The target is a DUF3240 domain-containing protein from Hyphomicrobiales.

Target sequence: MQIVEVFLPLDTGSGIPIEPEIIEGIVGGLADRFGGATAFTRAPADGLWKQGATMQKDRILIIEVMVSELDQGWWKKYRTKLEREFEQDEVLIRVTSCRTI

Starting nanobody, numbered sequentially along the chain: QVQLQESGGGLVQAGGSLRLSCTTSGFILNFNAMSWFRQAPGEEREFVGAIDITDLSTDYADSVKGRFTISRDNAKNTFYLQMNSLKTEDTAVYYCAASTNDYPTLSDESSYNYWGQGTQVTVSS

Predicted structure:
Amino acid sequence: MQIVEVFLPLDTGSGIPIEPEIIEGIVGGLADRFGGATAFTRAPADGLWKQGATMQKDRILIIEVMVSELDQGWWKKYRTKLEREFEQDEVLIRVTSCRTI
Amino acid sequence: QVQLQESGGGLVQAGGSLRLSCTTSGFILNFNAMSWFRQAPGEEREFVGAIDITDLSTDYADSVKGRFTISRDNAKNTFYLQMNSLKTEDTAVYYCAASTNDYPTLSDESSYNYWGQGTQVTVSS
């Protein structure tokens, strides 16, 4: 089993908020394809990072799916579509091996 | 339910131009390809052109290369066929189609699982 995590900003690269319908379409499409998907947001950390702390206002959406086999070709294509839709130079997709009991 | 709807068909003189539109109610990121096919009376439906949604590469039938251009409006769920230098042979019902196939053969009708109702294009001499 593998956990696939997709990291998306809640705003486009141009600063435009992501429409909820787009997020729903992504979660729904992945859920239909893989039998389920979980979405949650991560708030920016409160605290100083480096000299002259900068307030972080960006929230990150994380969409998680579990897969029995990883189709790398499909995920690379899907990442490209996400990068275009979110106007991002790079969308992070993290894969972690796991087992279930 | 995913629906596709064509518009922009009509009557045009040979040598003229026409732009067809295809709108979708589906979520476009679930598609891997979108295409145009056409069918003249008494003929088999034939491939016109397609666009791969992932990399935006395009493919065209030889009979329309250099005259027809497929594009997508990133801000809309809309897909276009720009038809220039129209000939009487281009007279047909034009259909848009979409594929959720993971590895579609762009020119193969069987790769497409959603189809519009068609729009008539008539090119007069």

Every structure and binding outcome here comes from computation, not measurement.

## Mutant 1: F31L and L56S

Is the effect of the binder changes F31L and L56S on affinity positive, negative, or null?

Prediction: Negative. In the parent, the best design so far, F31 in CDR1 makes a backbone hydrogen bond to target K81, and L56 in CDR2 rests against target R84. The mutant cannot be placed reliably, and neither change can be blamed alone. Both are dropped.

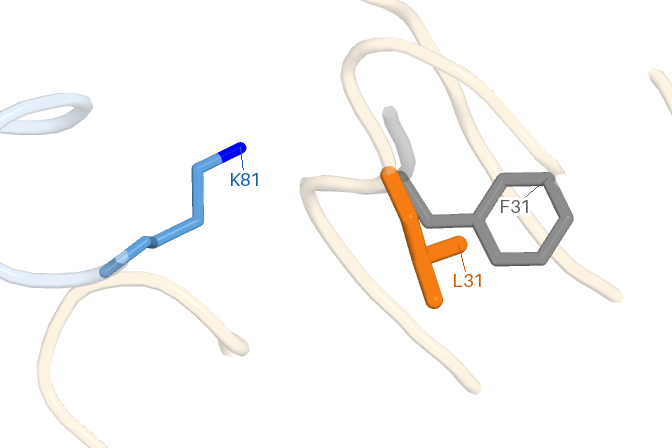
F31L laid onto the parent's pose near target K81, with the old side chain gray, the new one orange and the target blue. Here and below, any dashes link polar atoms that lie close in one sampled model; the description keeps to bonds found in a majority of the models.

## Mutant 2: L56G and L106F

With L56G and L106F, is binding tightened or loosened?

Prediction: Seemingly neither. Glycine only grazes target R84, and binder T54 loses its packing against target K77. Position 106, in CDR3, has no lasting contact either way. L56 therefore looks dispensable, though the parent stays.

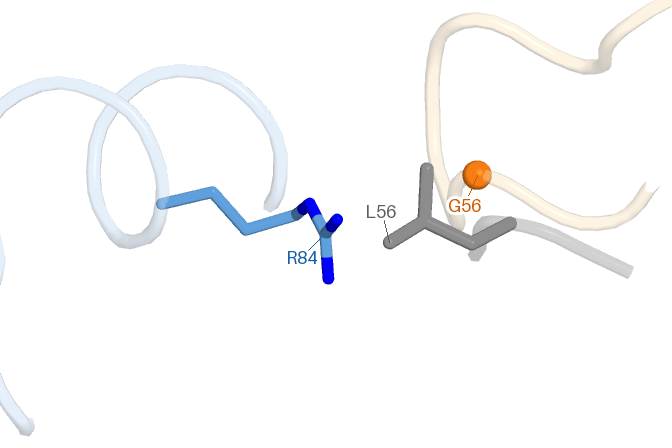
L56G beside target R84.

## Mutant 3: T54E

If we introduce T54E, should we expect the binder to improve?

Prediction: No, expect a decline. This CDR2 threonine sits against target K77 and T80 and makes a backbone hydrogen bond to R84. Glutamate might seem suited to those positive charges, but no dependable pose emerges, perhaps because it is too long. T54 stays.

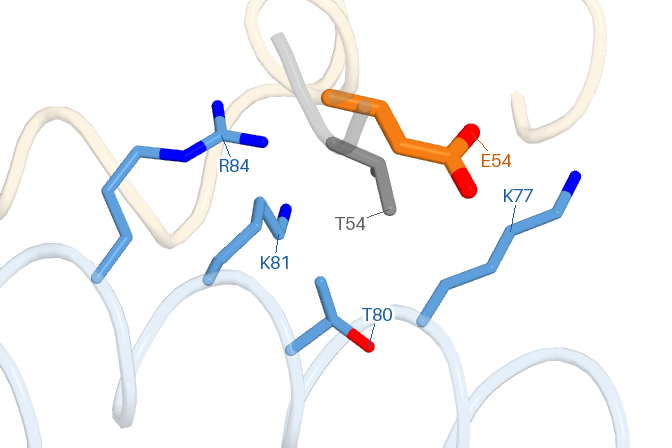
T54E among target K77, T80, K81 and R84.

## Mutant 4: F27S and I53W

Do F27S and I53W make the nanobody less effective at binding?

Prediction: Yes, less effective. F27 in CDR1 covers target I22, G25 and I26, a nonpolar patch on a helix. I53 in CDR2 leans on target K81 and makes a backbone hydrogen bond to R84. Losing the ring, adding bulk, or both could explain the mutant's uncertain placement. Neither change is kept.

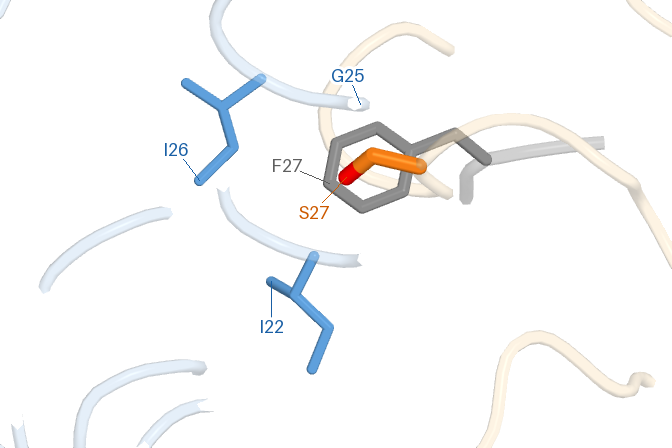
F27S facing target I22, G25 and I26.

## Mutant 5: I53Y

True or false: the I53Y mutant and the parent bind about equally?

Prediction: False; the mutant binds worse. Isoleucine lies against target K81, whose hydrocarbon stem can suit a nonpolar partner. With tyrosine the complex is poorly defined, suggesting that a large ring fits less well. I53 stays.

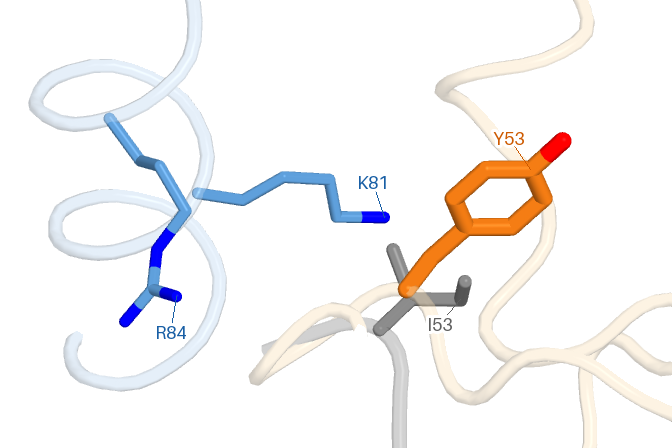
I53Y near target K81 and R84.

## Mutant 6: D55E and L56S

Do D55E and L56S have a positive, negative, or null effect on affinity?

Prediction: Positive. D55 in CDR2 has no stable contact, whereas glutamate, one carbon longer, forms a salt bridge with target R84. S56 merely brushes that arginine, where leucine packed against it. Elsewhere, binder N30 gains packing and a hydrogen bond with the backbone of target G29, binder N74 gains a hydrogen bond to target E85, and binder D102 loses its salt bridge with target R33.

Glutamate's reach is a plausible explanation, but it is not tested alone. Both changes enter the new parent.

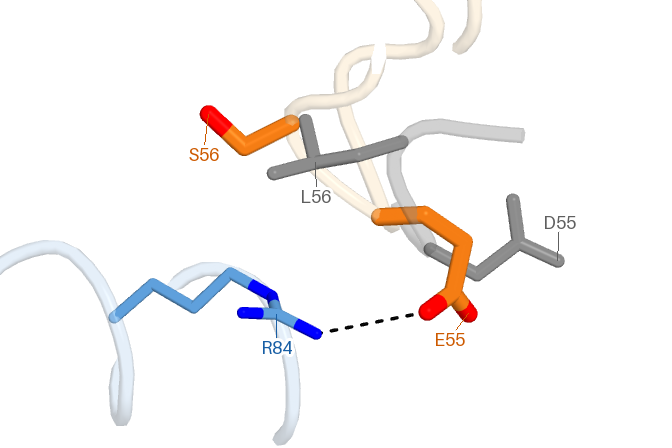
D55E and L56S around target R84.

## Mutant 7: F27I and N30Y

Do F27I and N30Y tighten or loosen binding?

Prediction: Loosened a great deal, by the look of it. In the parent, these CDR1 residues follow one target helix, F27 at I22, G25 and I26, and N30 at G29. The mutant finds no convincing pose, and either change could be responsible. The parent stays.

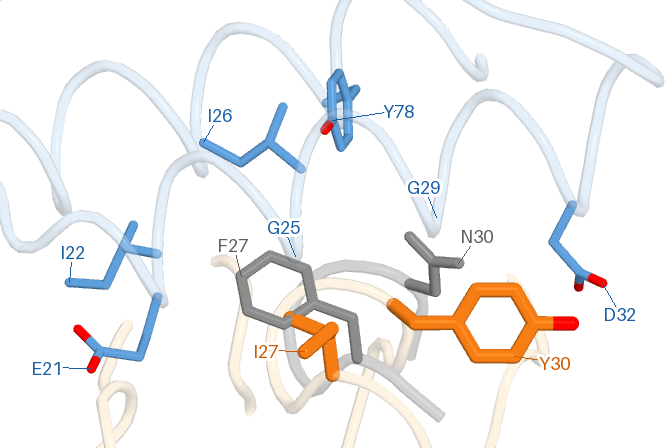
F27I and N30Y with target residues including I22, G25, I26 and G29.

## Mutant 8: G26Q

Should we expect G26Q to improve the binder?

Prediction: Yes, improvement expected. The CDR1 glycine has no consistent contact, and glutamine only skims target D32. So light a touch does not really explain the gain. Q26 is carried forward.

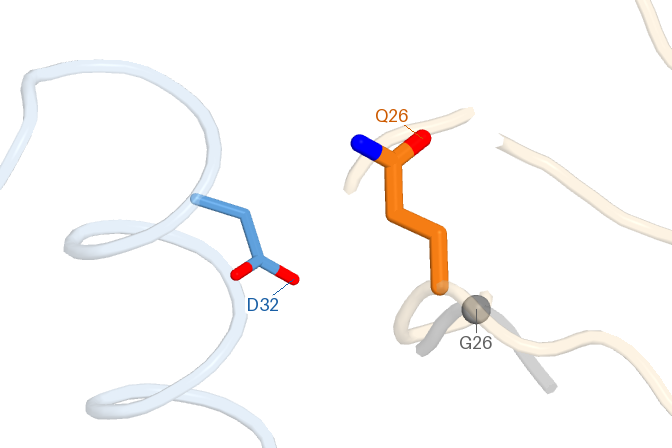
G26Q near target D32.

## Mutant 9: N30K

Does N30K render the binder less effective?

Prediction: Yes, much less effective. Asparagine's packing and hydrogen bond at target G29 give way to a faint contact with target K81. A positive charge may be unwelcome near the target's R33 and K81. The change is dropped.

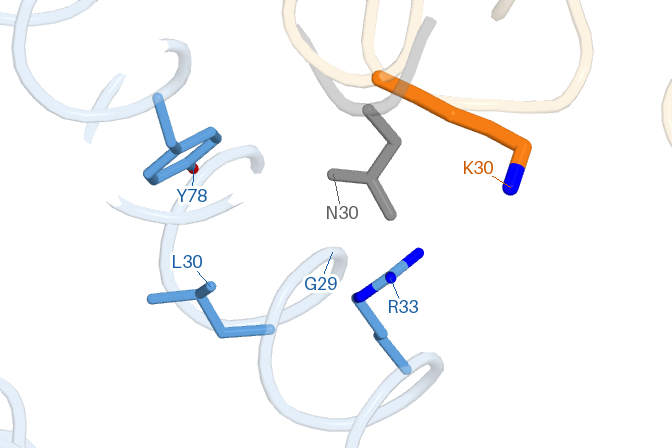
N30K with target G29, L30, R33 and Y78.

## Mutant 10: F27Y

Claim: the F27Y mutant binds about as well as the parent. True or false?

Prediction: False; it binds far worse. One added hydroxyl leaves the binder without a reliable pose. The target's I22, G25 and I26 patch, where phenylalanine sits, probably offers that polar group no partner. F27 stays.

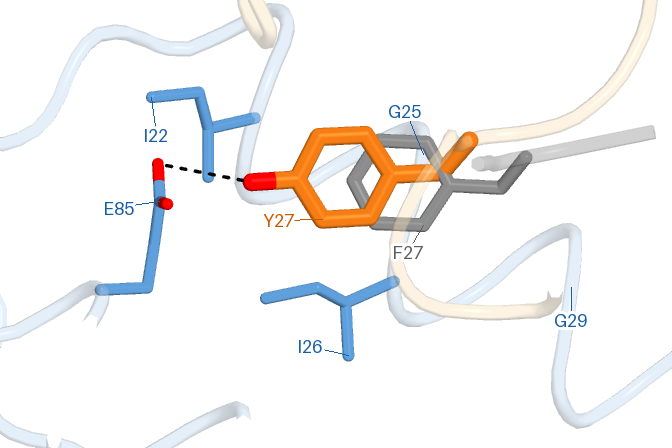
F27Y with target I22, G25, I26, G29 and E85.

## Mutant 11: L29T

Is the effect of L29T on affinity positive, negative, or null?

Prediction: Strongly negative. L29 in CDR1 both presses against target K81 and makes a backbone hydrogen bond to it. Threonine is shorter and more polar, and the mutant's doubtful placement suggests it cannot supply the same packing. L29 stays.

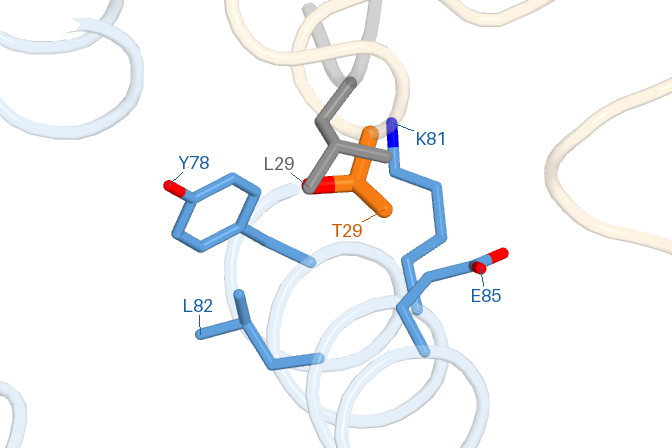
L29T among target Y78, K81, L82 and E85.

## Mutant 12: I53W

With I53W alone, is binding tightened or loosened?

Prediction: Greatly loosened, it appears. Tryptophan still meets target K81, as isoleucine does, but CDR1 is disturbed. Binder L29 trades its packing on target K81 for E85, and binder N30 loses its hold on target G29. The extra bulk seems to shift the wider interface, and I53 stays.

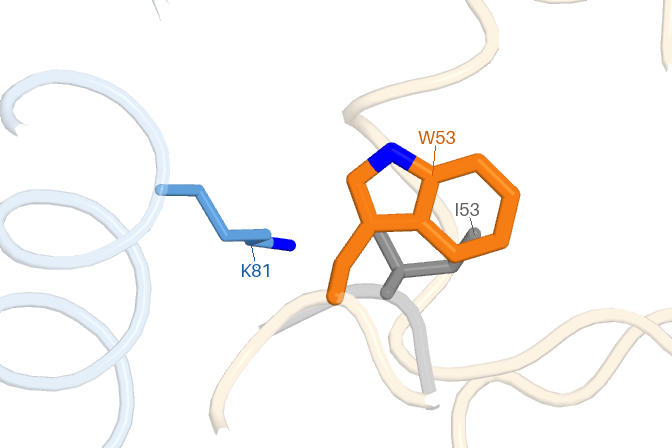
I53W beside target K81.

## Mutant 13: N30H

If we introduce N30H, should the binder improve?

Prediction: No, expect a decline. Histidine gives up asparagine's hydrogen bond and packing at target G29 and hardly reaches target K81. Its rigid polar ring apparently offers little in return, so the parent stays.

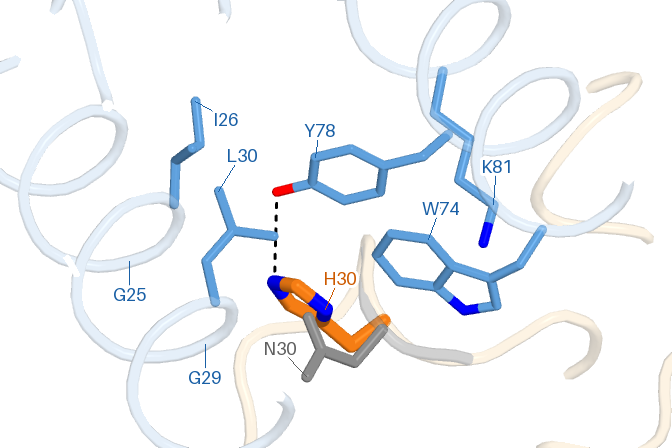
N30H with target residues including G29, W74, Y78 and K81.

## Mutant 14: N30M

Does N30M make the binder less effective?

Prediction: No, more effective. The hydrogen bond to target G29 is gone, but methionine still packs there and extends to target R33, W74 and Y78. Binder L29 also regains contact with target E85. A flexible, uncharged chain against aromatic rings seems to outweigh the lost bond. M30 joins the parent.

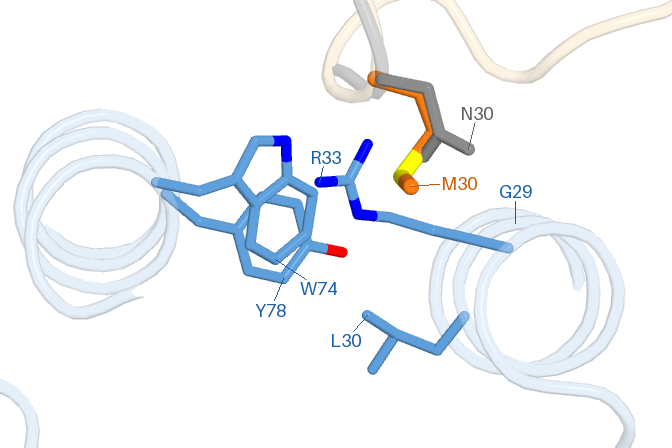
N30M among target G29, L30, R33, W74 and Y78.

## Mutant 15: L29F

True or false: L29F leaves binding about the same?

Prediction: False; the mutant binds far worse. Leucine fits against target K81 and E85, with its backbone hydrogen bond to K81, while phenylalanine yields no trustworthy pose. Since threonine also fares poorly, shape probably matters as well as hydrophobicity. L29 stays.

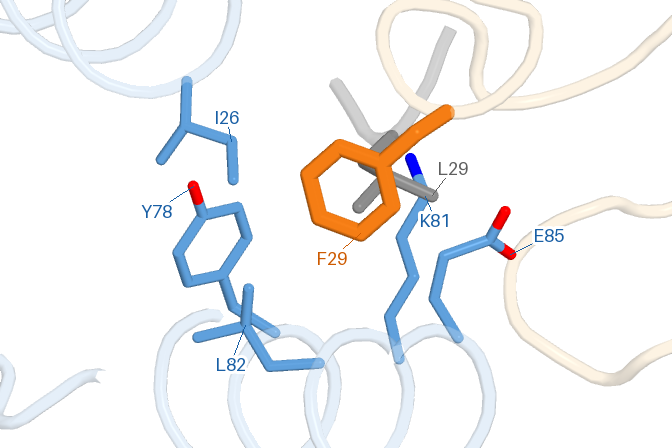
L29F with target I26, Y78, K81, L82 and E85.

## Mutant 16: Q26T and F27W

Is the combined effect of Q26T and F27W positive, negative, or null?

Prediction: Strongly negative. Threonine, like glutamine, only grazes target G29 and D32. Tryptophan keeps target G25 and I26 but leaves I22 for Y78, L82 and F86. Binder M30 gains a backbone hydrogen bond to target W74 and binder D102 meets target G73, while the binder's framework residue A75 loses target E19 and I22.

The larger ring may pull the binder away from the I22 end of the target helix, though the two changes are not separated. Neither is kept.

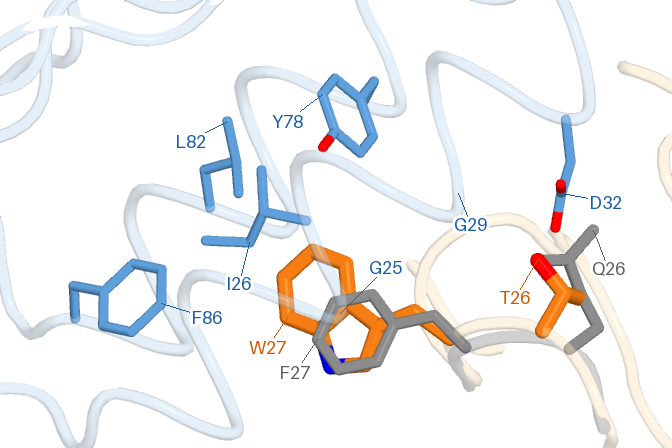
Q26T and F27W with target G25, I26, G29, D32, Y78, L82 and F86.

## The resulting design

The best design is mutant 14, carrying G26Q, N30M, D55E and L56S. It is predicted to bind far better than the starting nanobody, with a confidently modelled interface.

Final sequence: QVQLQESGGGLVQAGGSLRLSCTTSQFILMFNAMSWFRQAPGEEREFVGAIDITESSTDYADSVKGRFTISRDNAKNTFYLQMNSLKTEDTAVYYCAASTNDYPTLSDESSYNYWGQGTQVTVSS

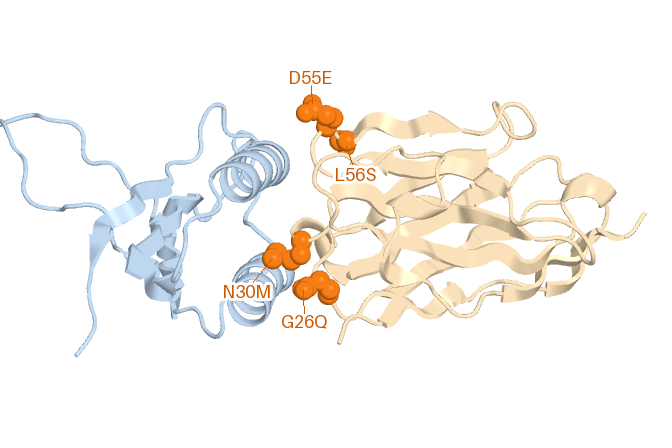
The final complex, with the target pale blue, the binder pale orange and side chains that differ from the start as orange spheres.

## What this target wants

The predictions favor a closely fitted, nonpolar CDR1: phenylalanine at 27 on target I22, G25 and I26, leucine at 29 on target K81 and E85, and methionine at 30 reaching target G29, R33, W74 and Y78. Glutamine at 26 helps for unclear reasons.

In CDR2 they favor compact side chains, I53 and T54, near target K81, along with E55 bridging to target R84, tested only together with S56. Binder F31 and N32 add hydrogen bonds to target K81, with further support from the binder's N74, A75 and D102.

The predictions argue against large aromatics at binder position 53, glutamate at 54, lysine or histidine at 30, and threonine or phenylalanine at 29. Every mutant that replaces F27 is predicted to bind worse, even when the only difference is a hydroxyl.